The target is a plasmid stabilization protein from a Candidatus Diapherotrites archaeon.

Target sequence: MVYEIEYSSRARRELKKLDKSIAMQVLKGVEKIAEKPFLAKPLSNVFKNKRSEHTGKYRVVFSIKGNTIIIAKIEHRKKAYRKP

Starting nanobody, numbered sequentially along its chain: QVQLVESGGGSVQAGGSLRLSCAASGYTDYIYSVGWFRQAPGKEREGVAALRTVSGKTYYADSVKGRFTVSLDNAKNTVYLQMNSLKPEDTALYYCAASDLLSLSLARLEKAAYWGQGTQVTVSA

The two are predicted to dock like this:
Amino acid sequence: MVYEIEYSSRARRELKKLDKSIAMQVLKGVEKIAEKPFLAKPLSNVFKNKRSEHTGKYRVVFSIKGNTIIIAKIEHRKKAYRKP
Amino acid sequence: QVQLVESGGGSVQAGGSLRLSCAASGYTDYIYSVGWFRQAPGKEREGVAALRTVSGKTYYADSVKGRFTVSLDNAKNTVYLQMNSLKPEDTALYYCAASDLLSLSLARLEKAAYWGQGTQVTVSA
């Protein structure tokens, strides 16, 4: 089954702000999501209808409605704090 | 920012072939989806084919599957539409479209695209 992809207004803005190389990494991740969206884990117990997938240093949060994947946001993964 | 120029249109008899070209210039590094649309006289514009530039995956309208092939030459920043087994109902003005968003849907591409001016294809019986 081929899923359609739609982007929220937030996800569109976030994608456009990324450098080309990072945007390509994210878009490759979106293509993988579209192939097998149910392999991605649910985001949390609170947001059970949303799922996430990591693409390098970024997280793609999406939902599935029928045969459409809605990309809700694309956000930088939080860096771990380290003491020198 | 992006300019698109279509070429390769013309007149051909049914059963014939044509190859359309869409040359892109300007800030093309951020074009992630390209496609072909057409508009026949008195009809609404419809999507024909799309290609995702990152993966090379293609998508076709049912009316052209098996007959049309979209492809990309990254070195020339040019998208092609190879049209085989042409029918009179393929007669239309063909447009190239490009977007800075990845889209699997011709409808989504149509709403968020940079557009060319079109090239006429006429198929006689």
């Amino acid at each position: 089954m081929v899923y359609e992809i739609e982007y929220s207004s937030r996800a569109r803005r976030e994608l456009k702000k990324l450098d080309k190389s990072i945007a390509m990494q994210v878009l490759k991740g979106v293509e993988k999501i579209a192939e097998k969206p149910f392999l991605a884990k649910p985001l949390s117990n609170v947001f059970k209808n949303k799922r996430s997938e990591h693409t390098g240093k970024y997280r793609v949060v999406f939902s599935i409605k029928g045969n459409t994947i809605i990309i809700a946001k694309i956000e930088h993964r939080k860096k771990a704090y380290r003491k020198p | 920012q992006v300019q698109l120029v279509e070429s390769g249109g013309g007149s051909v008899q049914a059963g014939g072939s044509l190859r359309l070209s869409c040359a892109a210039s300007g800030y093309t590094d951020y074009i992630y989806s390209v496609g072909w649309f057409r508009q026949a006289p008195g009809k609404e514009r419809e999507g024909v084919a799309a290609l995702r530039t990152v993966s090379g995956k293609t998508y076709y309208a049912d009316s052209v599957k098996g007959r049309f092939t979209v492809s990309l030459d990254n070195a020339k920043n040019t998208v092609y539409l190879q049209m085989n087994s042409l029918k009179p109902e393929d007669t239309a003005l063909y447009y190239c479209a490009a977007s800075d968003l990845l889209s699997l849907s011709l409808a989504r591409l149509e709403k968020a695209a940079y557009w060319g001016q079109g090239t006429q294809v006429t198929v006689s019986a």

All the structures and outcomes here are computed, and none comes from an experiment.

We begin with L104N, in the nanobody's CDR3. The model cannot place the starting design reliably on the target, so the old leucine has no contacts we can trust. The design ranks about the same, and we keep the starting sequence. The asparagine is modelled against the target's I5, with a hydrogen bond to the backbone of Y3, but these contacts bring no overall gain.

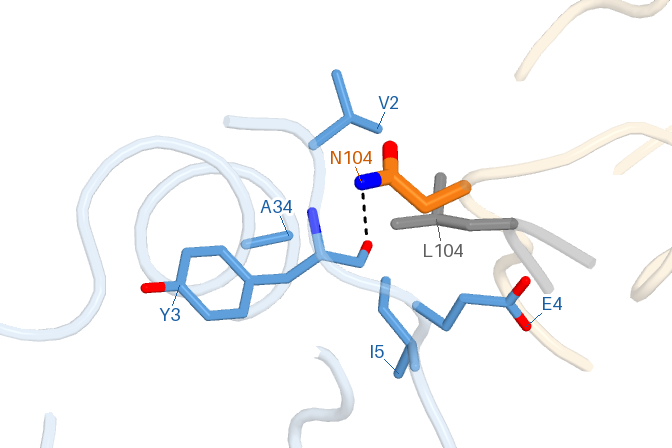
L104N near the target's Y3 and I5, with the old side chain gray, the new one orange and target residues blue, as in every close-up. Only one of the repeated predictions is pictured each time, with dashes for its possible hydrogen bonds; the text follows the consensus of the predictions, so the two can differ.

In CDR1 we try Y30H, replacing a tyrosine whose partners are likewise unknown. The predicted effect is neutral. The smaller, more polar ring leaves the docking uncertain, so there are no contacts to interpret.

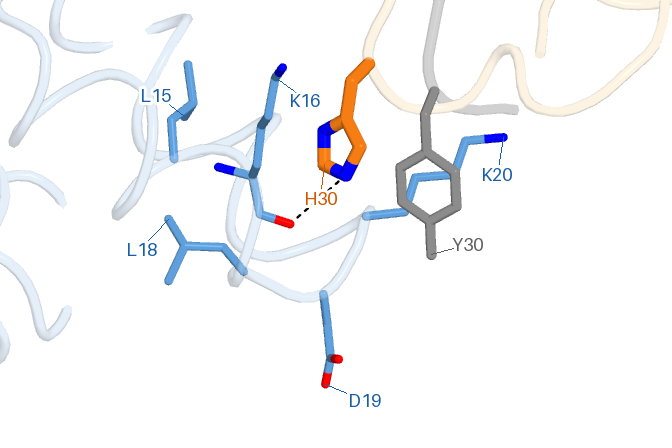
Y30H with the target's L15, K16, L18, D19 and K20.

Y30F takes the same unplaced tyrosine and removes only its hydroxyl. The ranking is essentially unchanged. The phenylalanine just grazes the target's K16, and neither substitution suggests that this ring is decisive at this stage.

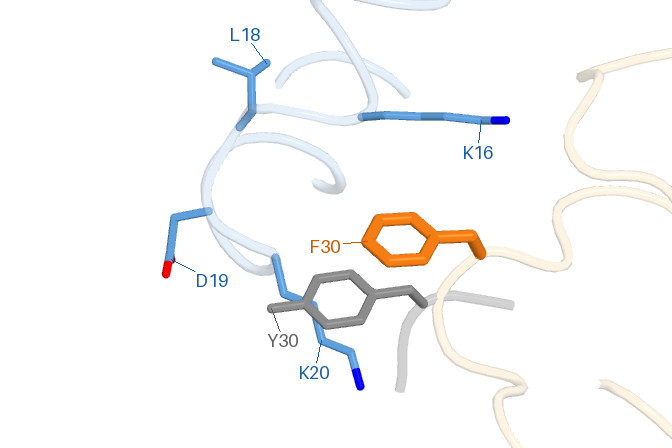
Y30F with the target's K16, L18, D19 and K20.

Y32E puts an acid in place of another CDR1 tyrosine, again with no known contacts. This design ranks worse. It has no dependable placement either, so we can only guess that a charged group is a poor replacement for a broad aromatic surface here.

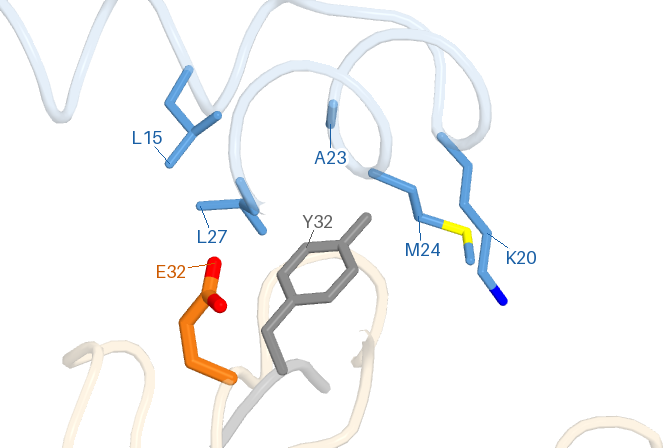
Y32E with the target's L15, K20, A23, M24 and L27.

Back in CDR3, L102M exchanges a leucine, also without established partners, for methionine. The predicted effect is positive, and this becomes the best design so far. M102 lies against the target's I5 and Y7 on a strand and L27, V30 and E31 on a helix. A flexible, unbranched side chain probably fits well into this largely hydrophobic patch between the two.

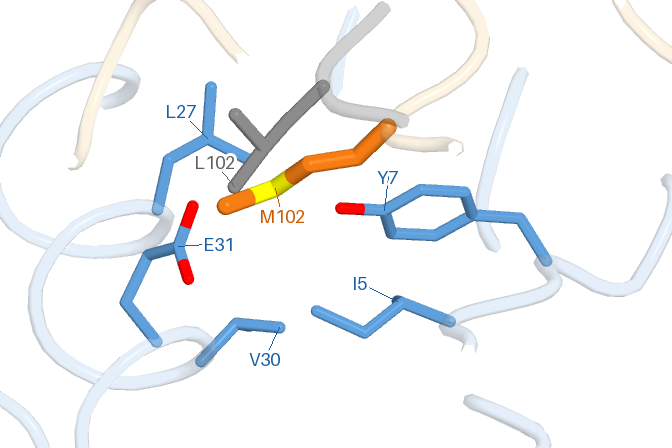
L102M with the target's I5, Y7, L27, V30 and E31.

With M102 in place, we turn to S55T in CDR2. The serine rests against the target's E31 and forms a hydrogen bond with it. The design ranks worse, and the model no longer settles on a binding position. Threonine keeps the hydroxyl, so its extra methyl group may crowd the site or disturb the loop.

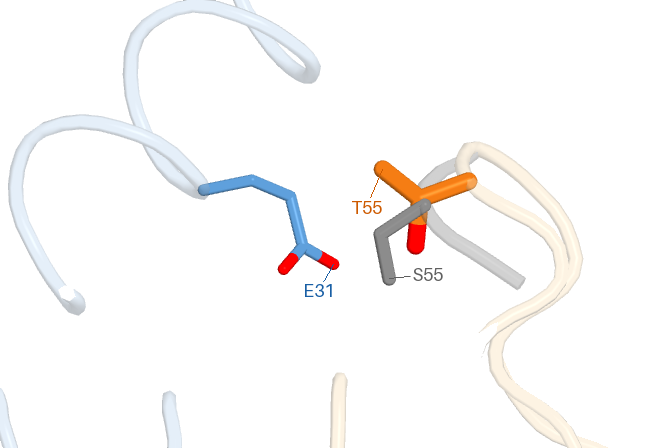
S55T with the target's E31.

D100G removes a CDR3 aspartate that forms salt bridges with the target's R12 and K16. The ranking hardly moves, and we keep the aspartate. Glycine makes no lasting contact with the target, which suggests that those salt bridges contribute little net benefit in this design.

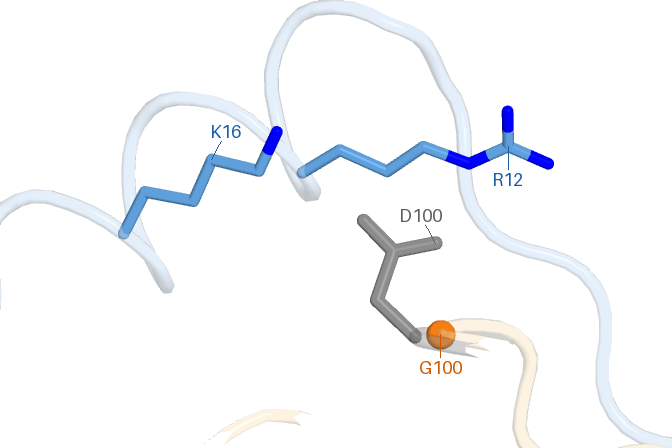
D100G with the target's R12 and K16.

V54N changes a CDR2 valine that sits against M24, L27, K28 and E31, along one face of a target helix. The predicted effect is strongly negative. The nanobody loses its defined position, plausibly because a polar amide is ill suited to covering the greasy side chains of M24 and L27.

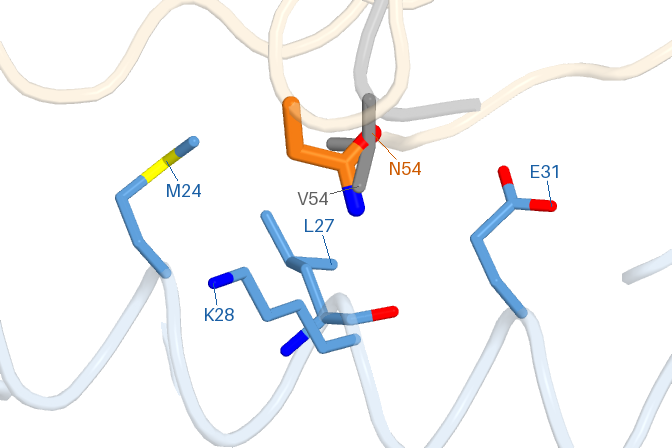
V54N with the target's M24, L27, K28 and E31.

L101G strips the side chain from a CDR3 leucine that only brushes the target's R12. It ranks worse, and the docking becomes uncertain. So light a contact hardly explains this, but the leucine may help shape the loop beside M102, where glycine would add flexibility.

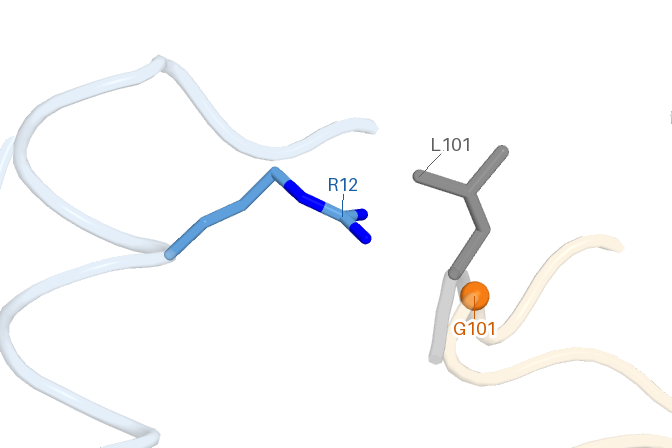
L101G with the target's R12.

Now consider R52V in CDR2. The arginine forms a salt bridge with the target's E31 and a hydrogen bond to the backbone of Y3. The design ranks far better, and we carry V52 forward alongside M102.

The valine itself scarcely reaches E31, but the interface shifts around it. M102 gains a backbone hydrogen bond to the target's Y7, and L104 settles against I5. Meanwhile, V54 and S55 lose their packing against E31, and D100 loses its salt bridge to R12. The likely reading is that the bulky arginine holds CDR3 away from the target's strand, and that closer seating is worth more than the contacts given up.

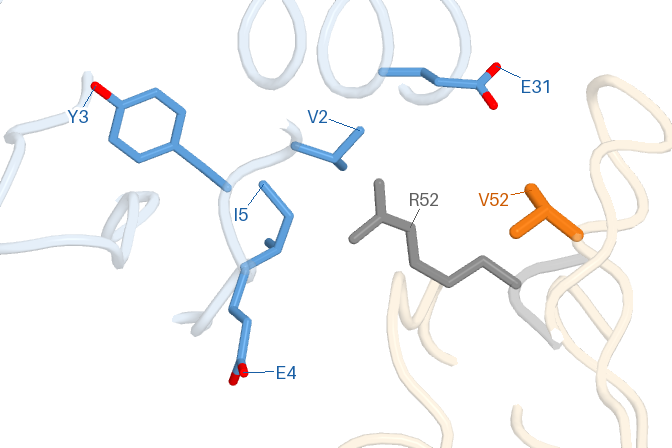
R52V with the target's V2, Y3, E4, I5 and E31.

In this new arrangement, L101 lies against the target's Y7 and R12, and L101F offers them an aromatic ring. The predicted effect is negative. Phenylalanine touches the same residues, so the contacts do not explain the loss, although a rigid ring may fit less comfortably.

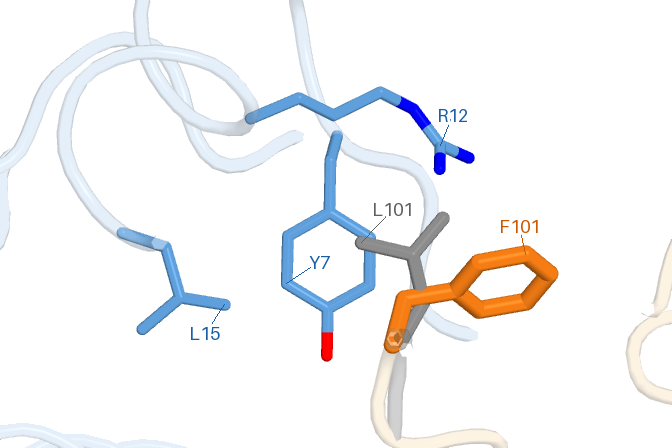
L101F with the target's Y7, R12 and L15.

D100F replaces the neighboring aspartate, which now has only a glancing contact with the target's K16. This design ranks far worse. The ring leans on K16, the nanobody's Y30 gains a hydrogen bond to the backbone of the target's K20, and S105 meets the target's E4. These additions do not account for the drop, and the cause may lie within the loop itself.

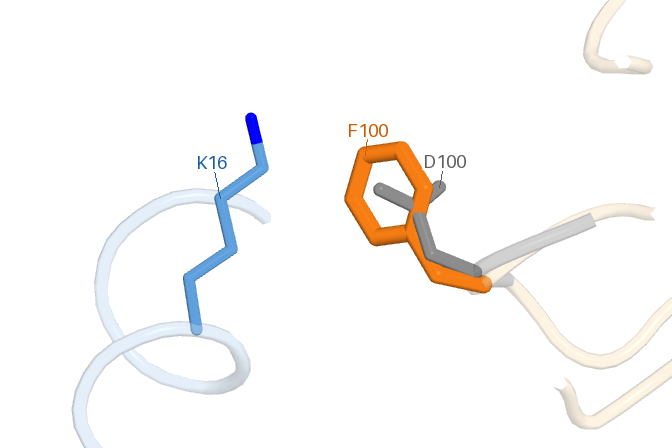
D100F with the target's K16.

M102L restores the original leucine. At this point the methionine touches the target's L27, V30 and E31, and its backbone bonds to Y7. The design ranks worse, so methionine stays. Leucine keeps the backbone bond and the contacts with V30 and E31, but both it and V54 lose touch with L27. This supports the idea that methionine's reach helps close the hydrophobic patch.

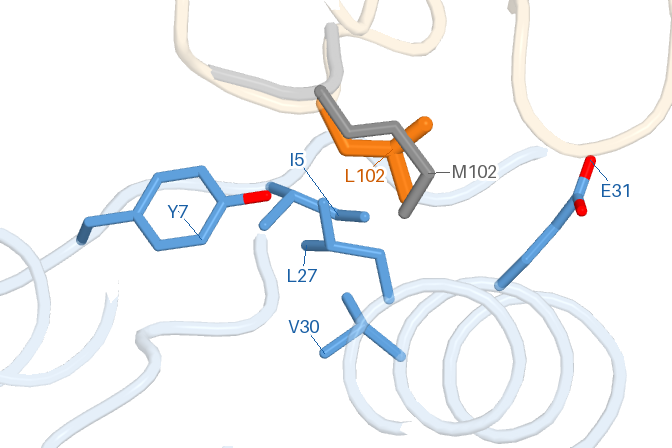
M102L with the target's I5, Y7, L27, V30 and E31.

K57R swaps one positive residue for another in CDR2, where the lysine only skims the target's E31. The predicted effect is positive, and R57 joins M102 and V52 in the best design so far. The arginine lies along E31 and E35 and forms salt bridges with both, while S105 gains contact with the target's E4. Its broad guanidinium group probably spans these acids, a helical turn apart, more easily than lysine's amine can.

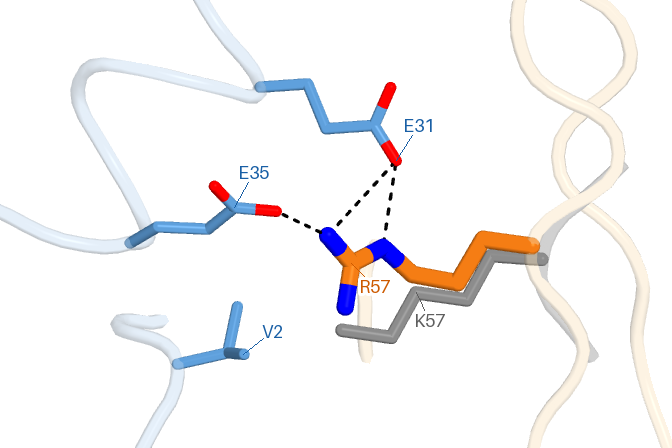
K57R with the target's V2, E31 and E35.

We revisit L101F with R57 present, the leucine still resting on the target's Y7 and R12. Once more the design ranks worse. The ring now also reaches L15 and K16, and D100 forms a salt bridge with K16, but the nanobody's R108 loses its hydrogen bond to the target's T68. Making room for the ring may shift the loop at a cost elsewhere.

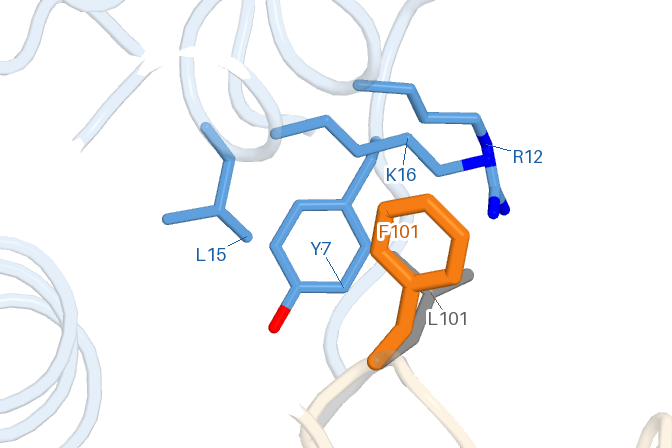
L101F with the target's Y7, R12, L15 and K16.

L104F enlarges the leucine that covers the target's V2 and I5. The predicted effect is negative. Phenylalanine keeps those partners and extends to E31 and A34, but R57 no longer lies closely against E31, and S105 parts from E4. The ring seems to intrude on space that its neighbors use better.

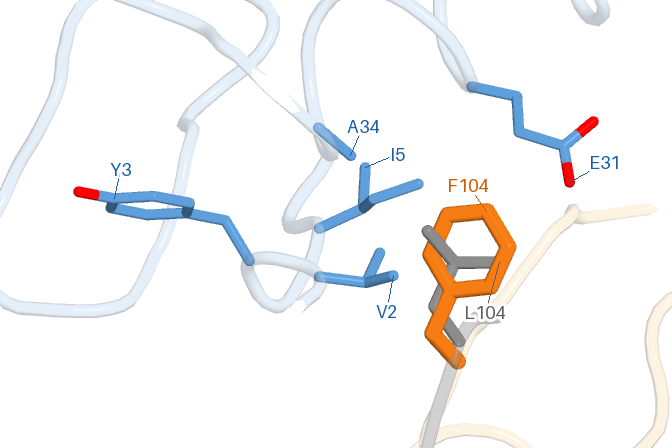
L104F with the target's V2, Y3, I5, E31 and A34.

Further along CDR3 comes R108Y. The arginine lies across the target's E4 and E6, forms salt bridges with both and donates a hydrogen bond to T68. This design ranks worse. Tyrosine touches E4, I5 and E6 and forms a hydrogen bond with E6, but the salt bridges and the bond to T68 are gone. This acidic stretch of strand appears to prefer a positive partner.

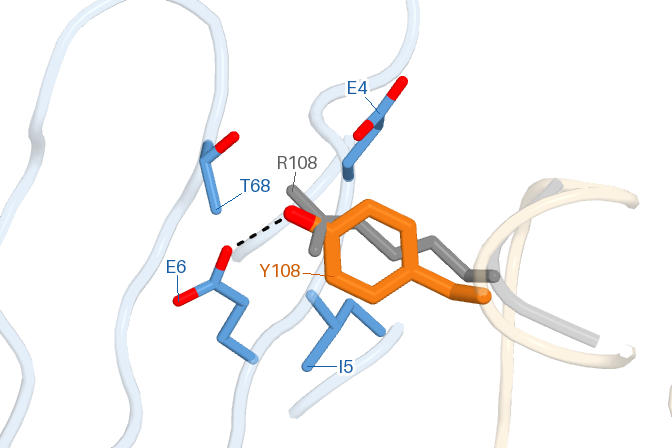
R108Y with the target's E4, I5, E6 and T68.

D100S puts a small, neutral serine in place of the aspartate that grazes the target's K16. The predicted effect is strongly negative, and the model can no longer dock the nanobody with confidence. The faint contact does not explain this. Glycine is tolerated before R52V, while serine and phenylalanine are costly after it, so the aspartate may support the reseated loop, though glycine remains untested in that setting.

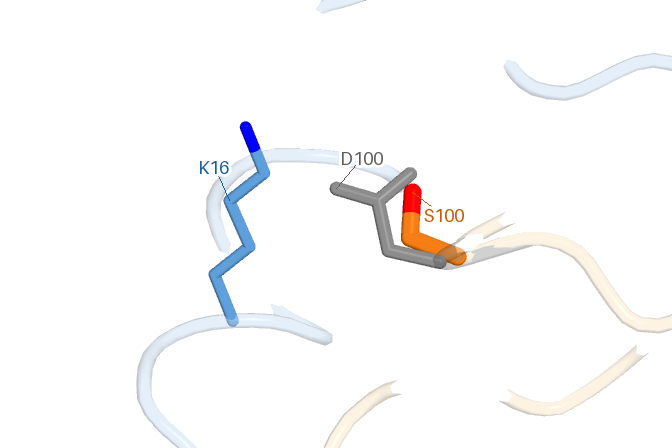
D100S with the target's K16, the variant overlaid on the earlier design's pose.

The best design overall carries R52V, K57R and L102M. It ranks far better than the start, and its predicted interface is moderately confident.

Final sequence: QVQLVESGGGSVQAGGSLRLSCAASGYTDYIYSVGWFRQAPGKEREGVAALVTVSGRTYYADSVKGRFTVSLDNAKNTVYLQMNSLKPEDTALYYCAASDLMSLSLARLEKAAYWGQGTQVTVSA

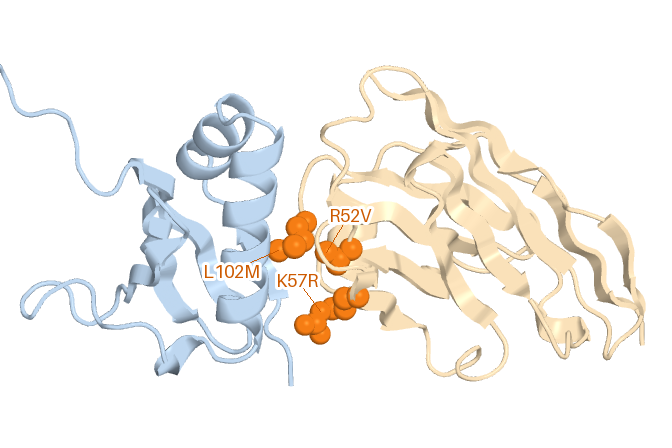
The whole final complex, with the target pale blue, the nanobody pale orange and the side chains that differ from the start as orange spheres.

So what does this target want from a binder? The predictions favor a hydrophobic center, with flexible methionine at nanobody position 102 against the target's L27, V30 and E31, and its backbone bonded to Y7. Around it, they favor moderately sized aliphatic residues: V54 on the target's M24, L27 and K28, L101 on Y7 and R12, and L104 on V2 and I5. Tyrosine at 32 also covers L27, and a small valine at 52 appears to let CDR3 seat closely.

At the edges, the predictions favor complementary polar groups: R57 for the target's E31 and E35, R108 for E4, E6 and T68, and a compact S55 for E31. The nanobody's D29 pairs with the target's K20, though that position is untested, and D100 is best retained despite its slight contact.

They disfavor phenylalanine at 100, 101 or 104, serine at 100, glycine at 101, leucine at 102, tyrosine at 108, arginine at 52, asparagine at 54, threonine at 55 and glutamate at 32. Against this surface, extra contacts from a bigger side chain are not enough, and the predictions favor residues that fit while leaving their neighbors' contacts intact.